Designing an antibody Fv against a YdaS family protein

Our target is a YdaS family helix-turn-helix protein from Burkholderiaceae: MKLADYLASNRISQTSLATFLGVTQGRVWQWLNGEPVTPKHCPRIEMWSNRQVRCEELNDTVDWSVLRSQDAGQANEISAGV

Here is the starting Fv, with each chain numbered sequentially: VH: QVHLVQSGSELKKPGASVKVSCKASGYTLTDSVIKWVRQAPGQGLEWMGWIEAEFGDPAYAQGFTGRFVFSLDTSVDTAFLEISSLKTEDTGIYYCATPIFIPRPGPPPDGEIFEVWGRGTLVTVSS VL: QSVLTQPPSASGTPGQSVNISCSGSSSNIGRLDVYWYQQLPGTAPKLLIYRDDERPSGVPDRFSGSKSDTSASLAISGLRSEDEADYYCATEDISRPAFLFGGGTKLTVL

Co-folded model of the target and the binder:
């Protein structure tokens, strides 16, 4: 699901997301208008959205595959960085 | 109650340095942003920038990218503003502020926003 | 100087209503949220309005915000002597990472 669609369907303001992440509304606006989301925020948005918004959708310039081995229903104690 | 407790007034000479502290009480800084705002005597409010607690990356407003350094020590919930090579035009009150998000019940983090402000730290720079 | 333009002063008598204007551009007020702050003499600023027209808990409903195109307005109804303060509009700007304050409006209540 795209970030913009998630915000609209859940009636979440840009400012609420910005405050949750500790960023500016202007940065959130840029992300909604085509700027790739800063990599350090992508996992937080994925977890915050209960995995409905995915890191690949937020920023396709980064390889997120290490996070997907954790999504295979494994417990959170397993984290494989590569 | 959330409070931001700022350090006391400073009197400095041009060329010196100053370090203003901003300690959070009743709130942890681990998931927050601290904003810094300057107010010169008789003047309006001027946003200086912020520091993001989780990743420790400060962002500075235009005009504050040189002599101004924001830092954070989350072990004591304290943000710092350091000003080096002080000039007389740095005289003013320096405020720290943090937005507080109060979630409503439910899975998406929607809710209410308010801001907590420190009382300000007066920095006077005179020869 | 300030990108956001406010009148330098405003006045009213107790019980009256006043409006404080804030003029910006399509890169700030026209696209992003407007905030209003009250600064009582000798104190830190206090957030009155966020997201153009929303009040934090504890702010009386006689303070209201509105926005049209690239302008915003703070309305204060039923003026009281304790409303005498400086009022600032604020917003971000999409053309650069900045948080902009207006020049401030000194409100006098006679």
């Amino acid at each position: 699901m795209k970030l913009a669609d998630y915000l609209a369907s859940n009636r979440i303001s840009q400012t609420s997301l910005a405050t949750f992440l500790g960023v500016t509304q202007g940065r959130v606006w840029q992300w909604l208008n085509g700027e790739p989301v800063t990599p350090k925020h992508c996992p937080r948005i994925e977890m915050w959205s209960n995995r409905q918004v995915r890191c690949e959708e937020l920023n396709d310039t980064v390889d997120w595959s290490v996070l997907r081995s954790q999504d295979a229903g494994q417990a959170n104690e397993i984290s494989a960085g590569v | 109650q959330v409070h931001l407790v700022q350090s006391g007034s400073e009197l400095k000479k041009p060329g010196a340095s100053v370090k203003v502290s901003c300690k959070a009480s009743g709130y942890t800084l681990t998931d927050s942003v601290i904003k810094w705002v300057r107010q010169a005597p008789g003047q309006g409010l001027e946003w200086m920038g912020w520091i993001e607690a989780e990743f420790g990356d400060p962002a500075y407003a235009q005009g504050f990218t040189g002599r101004f350094v924001f830092s954070l020590d989350t072990s004591v919930d304290t943000a710092f503003l350091e000003i080096s090579s002080l000039k007389t035009e740095d005289t003013g009150i320096y405020y720290c502020a943090t937005p507080i998000f109060i979630p409503r019940p439910g899975p998406p983090p929607d809710g209410e926003i308010f801001e907590v402000w420190g009382r300000g730290t007066l920095v006077t720079v005179s020869s | 100087q300030s990108v956001l333009t406010q009148p330098p002063s405003a006045s009213g008598t107790p019980g009256q209503s006043v409006n404080i204007s804030c003029s910006g551009s399509s890169s700030n007020i026209g696209r992003l949220d407007v905030y209003w702050y009250q600064q009582l003499p000798g104190t830190a600023p206090k957030l009155l309005i966020y997201r153009d027209d929303e009040r934090p808990s504890g702010v009386p409903d006689r303070f209201s915000g509105s926005k049209s195109d690239t302008s915003a307005s703070l309305a204060i109804s039923g003026l009281r002597s304790e409303d005498e303060a400086d009022y600032y509009c604020a917003t971000e700007d999409i053309s650069r990472p900045a948080f902009l304050f207006g020049g401030g409006t000194k409100l006098t209540v006679l």

Every structure and binding effect we discuss is predicted by computer, not measured.

Trial 1. Variant heavy-chain D31R, assessed against the target, gives a predicted gain in affinity. In CDR-H1, the aspartate only grazes target F20 and R44, whereas the arginine lies against R44, bringing like charges together. Elsewhere, heavy-chain I113 picks up target T19, and light-chain E92 lets go of target T24. Charge alone would argue against this replacement; perhaps the added packing outweighs the repulsion, but the contacts offer no clear explanation. We carry D31R forward in the running best.

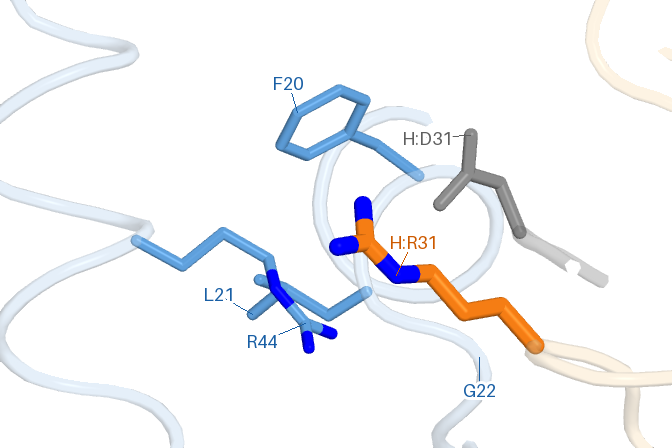
Heavy-chain D31R is shown with target F20, L21, G22 and R44, the old side chain in gray, the new in orange and the target residues in blue. Only one of the repeated predictions is pictured each time, with dashes for its possible hydrogen bonds; some don't hold up in repeat predictions, and the text doesn't count them.

Trial 2. Once heavy-chain S32N, F55L and P109A are introduced, the predicted interaction strengthens. Position 32 remains at the margin of target G22. In CDR-H2, the smaller leucine keeps target K40 but gives up H41, while neighboring heavy-chain E54 gains a salt bridge to that lysine. In CDR-H3, alanine only brushes target I12, where proline sat snugly. The new ion pair may pay for the lost packing, though we cannot credit any single replacement. All three join the running best.

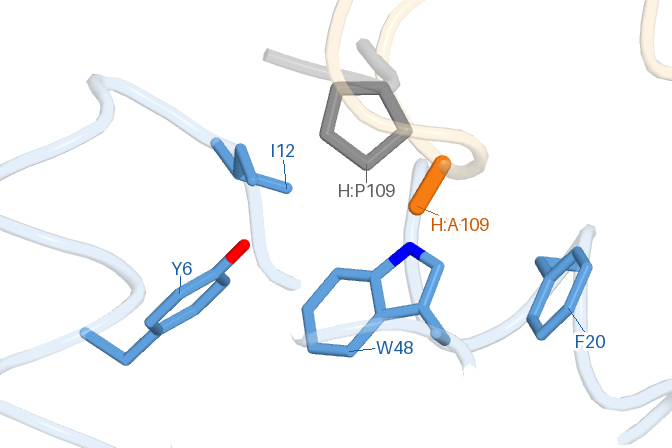
Heavy-chain P109A is shown with target Y6, I12, F20 and W48.

Trial 3. Here we model heavy-chain N32S, W50L and P108L with light-chain R51L, and they appear to impair binding. In CDR-L2, leucine still meets target S13, but it loses the arginine's hydrogen bond there and its contact with target T15. Heavy-chain L50 covers target T24 with a smaller side chain, and position 108 moves from target W48 to N10. The salt bridge from heavy-chain E54 to target K40 also goes, as does a hydrogen bond from light-chain D33 to target Q25. These polar losses plausibly explain the setback, and the running best stands.

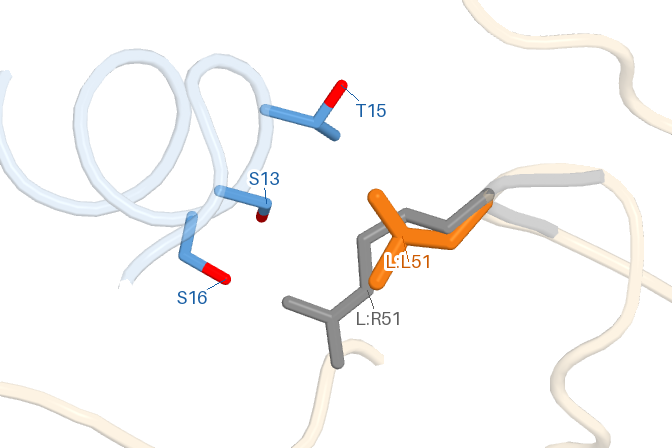
Light-chain R51L is shown with target S13, T15 and S16.

Trial 4. The variant with heavy-chain N32L and P99Y and light-chain L32Q shows a large loss in predicted affinity. In CDR-L1, leucine rests against target Q25 and W29; glutamine trades that packing for a hydrogen bond to Q25. In CDR-H3, the tyrosine hardly engages target T19, while heavy-chain position 32 stays peripheral. Taking a hydrophobic partner away from the target's tryptophan is a likely cost, although it is not tested alone. We keep none of these.

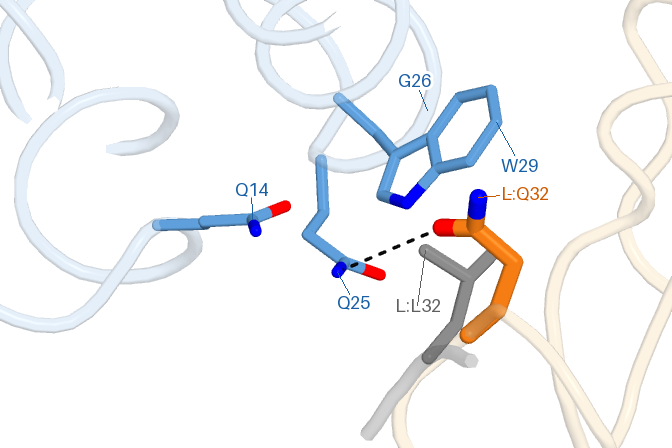
Light-chain L32Q is shown with target Q14, Q25, G26 and W29.

Trial 5. Once heavy-chain P99L, F101Y and P103Y and light-chain R31Q are in place, the modeled interaction strengthens. In CDR-H3, Y101 keeps the ring's contacts with target S16 and T19 and extends along that helix to F20. Light-chain Q31 hydrogen-bonds to target W29, where arginine simply leaned on it. Heavy-chain L99 loosens contact with target T19, and heavy-chain Y103 has no lasting partner. Wider aromatic coverage and the new hydrogen bond are plausible contributors. All four replacements pass into the running best.

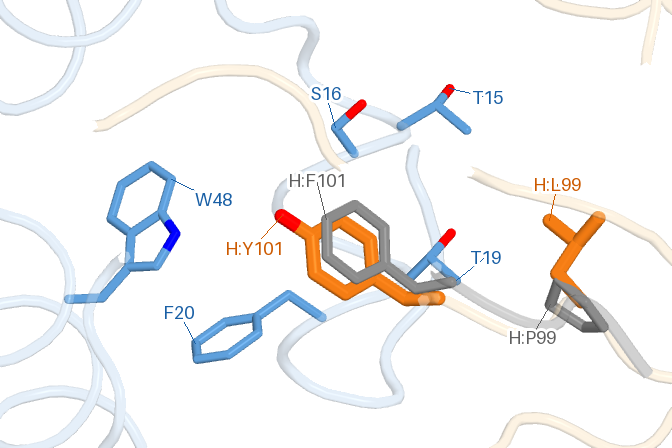
Heavy-chain F101Y and P99L are shown with target T15, S16, T19, F20 and W48.

Trial 6. What we model next is heavy-chain L55W, P105V, A109W and D110Y, and the combination appears to impair binding. In the running best, D110 in CDR-H3 sits against target I12 and hydrogen-bonds to S16 and the S13 backbone. A carboxylate suits such donors at the start of a helix, and tyrosine keeps none of these contacts. Heavy-chain Y101 also loses target S16. The new tryptophans at 55 and 109 meet target K40 and W48, respectively, apparently without compensating. We set this variant aside.

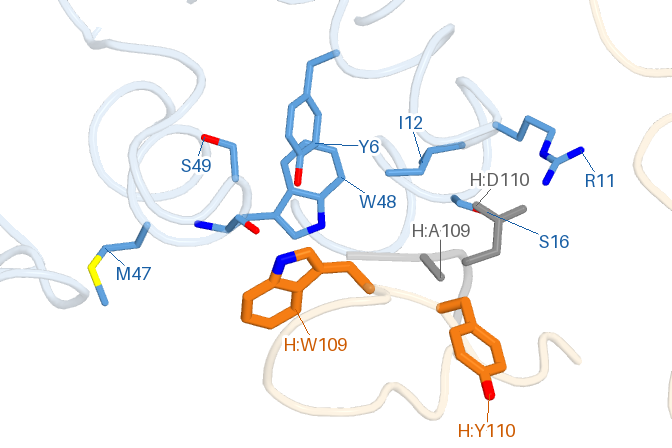
Heavy-chain A109W and D110Y are shown with target residues including I12, S16 and W48.

Trial 7. Variant light-chain D33T, assessed against the target, gives a computed loss in affinity. This CDR-L1 aspartate hydrogen-bonds to target T15 and Q25. Threonine preserves the bonds and packing with Q25 but drops T15. Because the replacement comes alone, we can reasonably infer that the carboxylate's ability to span those target residues matters. The aspartate stays.

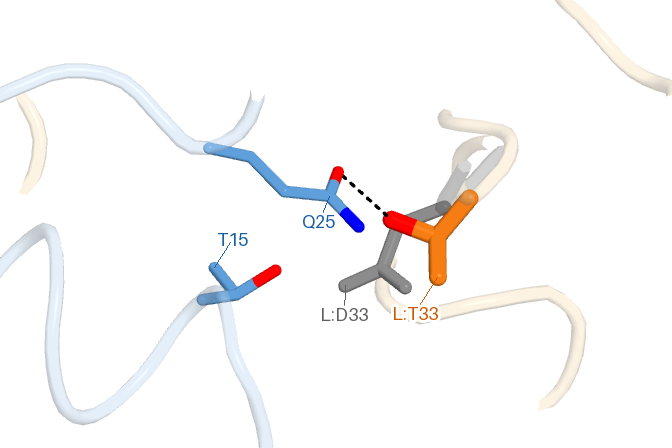
Light-chain D33T is shown with target T15 and Q25.

Trial 8. Once heavy-chain P108Y is introduced, the predicted interaction persists essentially unaltered. The CDR-H3 proline touches target Y6, while tyrosine finds no consistent partner. Heavy-chain A109 settles onto target I12, and heavy-chain R31 slips off target R44. Either these shifts balance or the proline's contact is worth little. The running best retains proline.

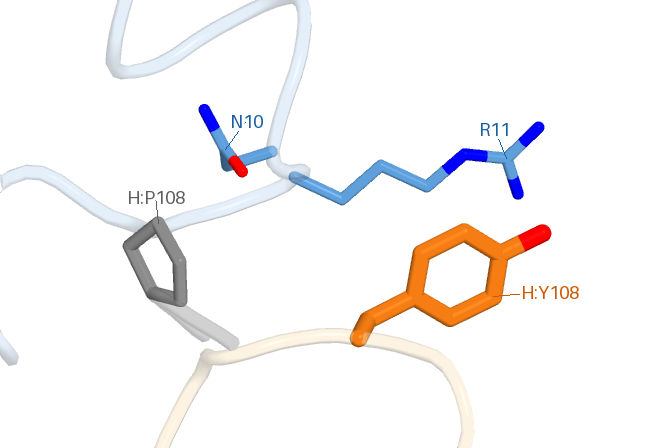
Heavy-chain P108Y is shown with target N10 and R11, the old binder laid onto the new pose.

Trial 9. This time we model heavy-chain R31D, I100A and P105T with light-chain I94L, and binding appears to suffer. The restored aspartate forms a salt bridge with target R44, but lacks the arginine's packing against target L21 and R44. Heavy-chain positions 100 and 105 still offer little or no contact, and light-chain L94 keeps target W29. The result agrees with the first trial in suggesting that packing counts for more than charge pairing here, although the other replacements may contribute. Nothing is carried forward.

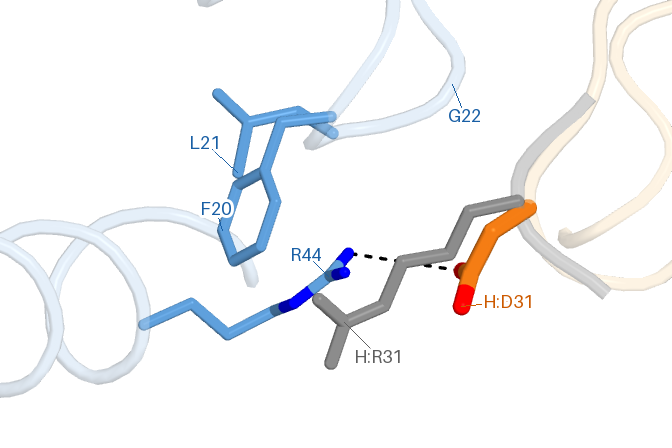
Heavy-chain R31D is shown with target F20, L21, G22 and R44.

Trial 10. For the variant combining heavy-chain Y101L with light-chain E92D and I94T, the prediction is a large loss in affinity. Leucine no longer reaches target F20. In CDR-L3, D92 keeps the bonds to the target backbone at Q25 and G26 and adds one to T24, while the backbone of light-chain T94 bonds to target Q30. Yet heavy-chain E54 loses its salt bridge to target K40, and packing on target L21 and T15 diminishes. The added hydrogen bonds seem unable to cover these losses, so the running best is unchanged.

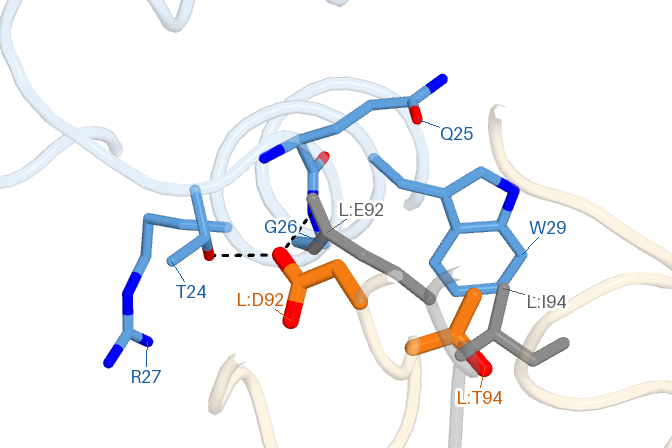
Light-chain E92D and I94T are shown with target T24, Q25, G26, R27 and W29.

Trial 11. With heavy-chain R31T and Y103Q and light-chain D33A introduced, the computed interaction weakens. Alanine retains only the backbone hydrogen bond to target Q25, surrendering the aspartate's side-chain bonds to target T15 and Q25. Heavy-chain T31 keeps target R44 and gains a backbone bond with G22, but leaves L21; heavy-chain Q103 merely skims the surface. Given trial 7, the missing carboxylate is a reasonable suspect. We discard the set.

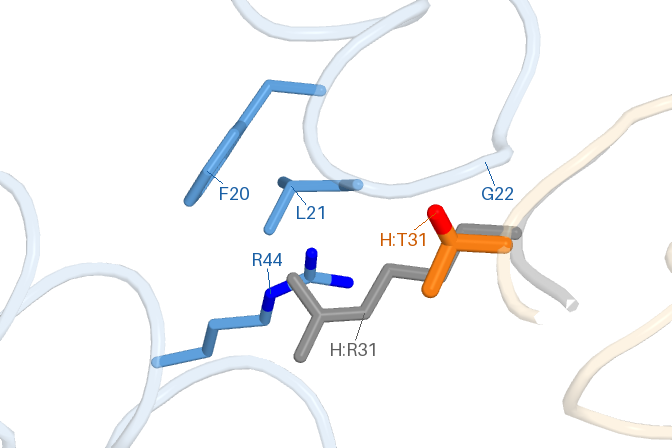
Heavy-chain R31T is shown with target F20, L21, G22 and R44.

Trial 12. What is modeled here is heavy-chain E52T, L55F and Y103D with light-chain D33R, and it appears to impair binding severely. The variant cannot be placed reliably on the target, so we can reason only from the old contacts. Heavy-chain E52 in CDR-H2 lies against target V23 and forms a salt bridge with R27, which threonine cannot reproduce. At light-chain position 33, a long cation replaces the compact acceptor serving target T15 and Q25. Either could be disruptive, and we stay with the running best.

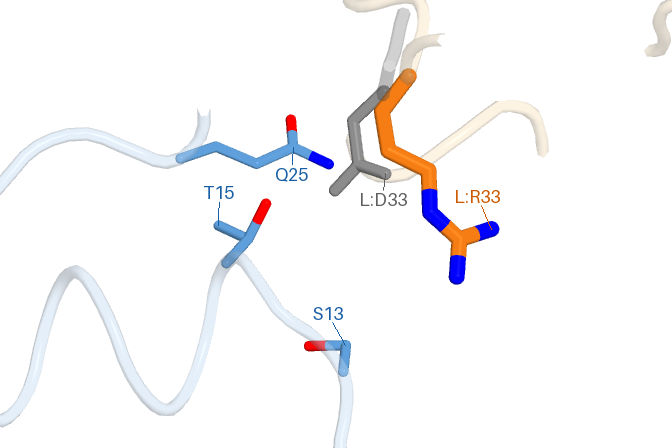
Light-chain D33R is shown with target S13, T15 and Q25, the variant laid onto the earlier design's pose.

Trial 13. The variant carrying heavy-chain I100K, Y103L and G106Y shows a predicted loss in affinity. These CDR-H3 positions make little contact before or after: the lysine stays at the edge of target T19, and the new tyrosine grazes target M47 and W48. Neighboring contacts shift in both directions and do not explain the result. Replacing a flexible glycine might strain the loop, but that is conjecture. None is retained.

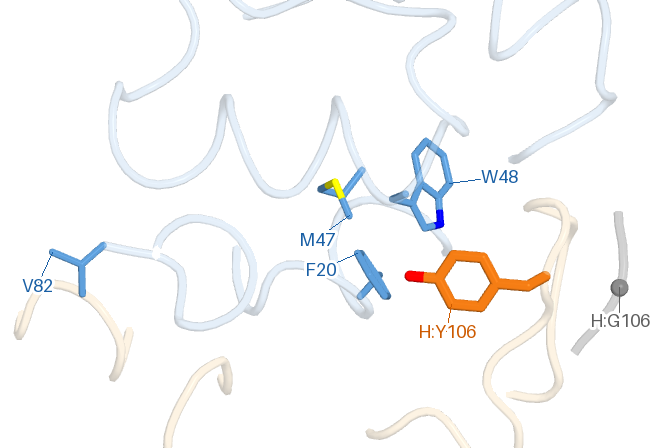
Heavy-chain G106Y is shown with target F20, M47, W48 and V82.

Trial 14. Once heavy-chain R31N and A109P and light-chain Q31A and E92F are introduced, the predicted interaction weakens sharply. Phenylalanine touches target G26 but cannot accept the hydrogen bonds that glutamate takes from the target backbone at Q25 and G26. Light-chain A31 loses the hydrogen bond to target W29, and light-chain D33 and R51 lose bonds to target Q25 and S13, respectively. New bonds do form, including one from heavy-chain N31 to target R44. Still, removing the acceptor at the start of a target helix is probably costly. The running best holds.

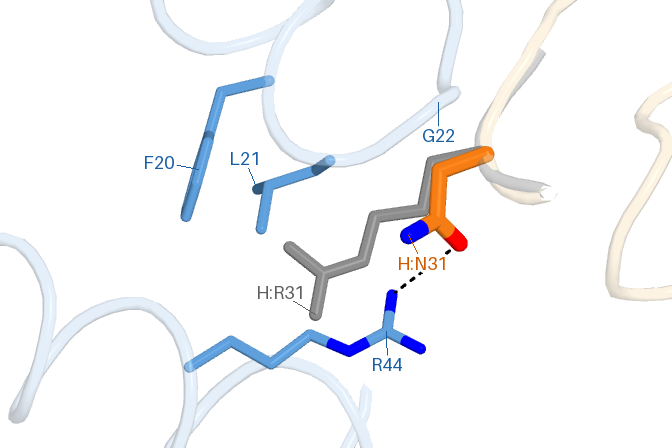
Heavy-chain R31N is shown with target F20, L21, G22 and R44.

Trial 15. We model heavy-chain R31H, Y103F and A109V with light-chain Y35Q, and they appear to impair binding greatly. No trustworthy bound arrangement emerges. Of the original residues, only heavy-chain R31 makes substantial contact, with target L21 and R44. Light-chain Y35 scarcely reaches target T15, though its ring might support the surrounding binder structure. The contacts leave the size of this loss unexplained, and we adopt none of the replacements.

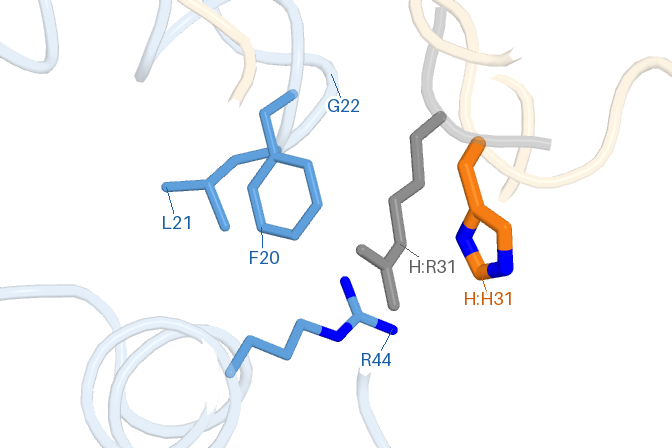
Heavy-chain R31H is shown with target F20, L21, G22 and R44, the variant laid onto the earlier design's pose.

Our best design overall is therefore the one from trial 5, predicted to bind far better than the start. It carries heavy-chain D31R, S32N, F55L, P99L, F101Y, P103Y and P109A, together with light-chain R31Q.

Here is its sequence: VH: QVHLVQSGSELKKPGASVKVSCKASGYTLTRNVIKWVRQAPGQGLEWMGWIEAELGDPAYAQGFTGRFVFSLDTSVDTAFLEISSLKTEDTGIYYCATLIYIYRPGPPADGEIFEVWGRGTLVTVSS VL: QSVLTQPPSASGTPGQSVNISCSGSSSNIGQLDVYWYQQLPGTAPKLLIYRDDERPSGVPDRFSGSKSDTSASLAISGLRSEDEADYYCATEDISRPAFLFGGGTKLTVL

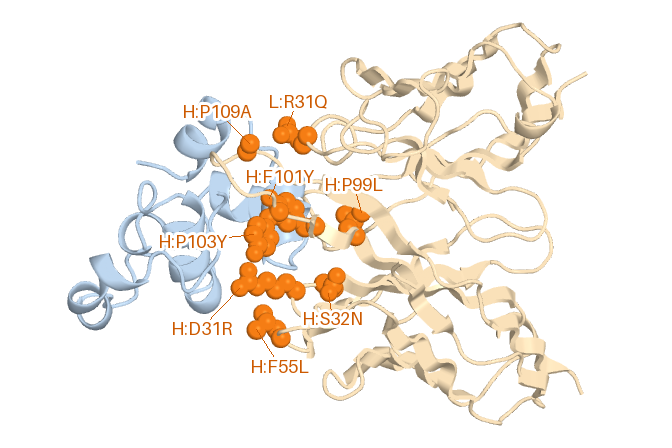
The whole final complex is shown with the target in pale blue, the binder in pale orange and the side chains that differ from the start as orange spheres.

So what does this target want from a binder? The predictions favor carboxylates near the starts of its helices: light-chain D33 for target T15 and Q25, light-chain E92 for the target backbone at Q25 and G26, and heavy-chain D110 for target S13 and S16, where light-chain R51 also bonds. Acidic heavy-chain E52 and E54 complement target R27, K40 and R44.

They also favor an aromatic heavy-chain Y101 along target S16, T19 and F20, and hydrophobic light-chain L32 and I94 around target W29, with light-chain Q31 as a polar partner. At heavy-chain position 31, arginine is preferred to aspartate despite nearby target R44. Only that preference and the one for light-chain D33 rest on single replacements; the others are inferred from contacts and combined changes.

The predictions argue against removing those carboxylates, trading established packing for extra hydrogen bonds, or expecting a gain simply from more bulk at heavy-chain positions 105 to 109.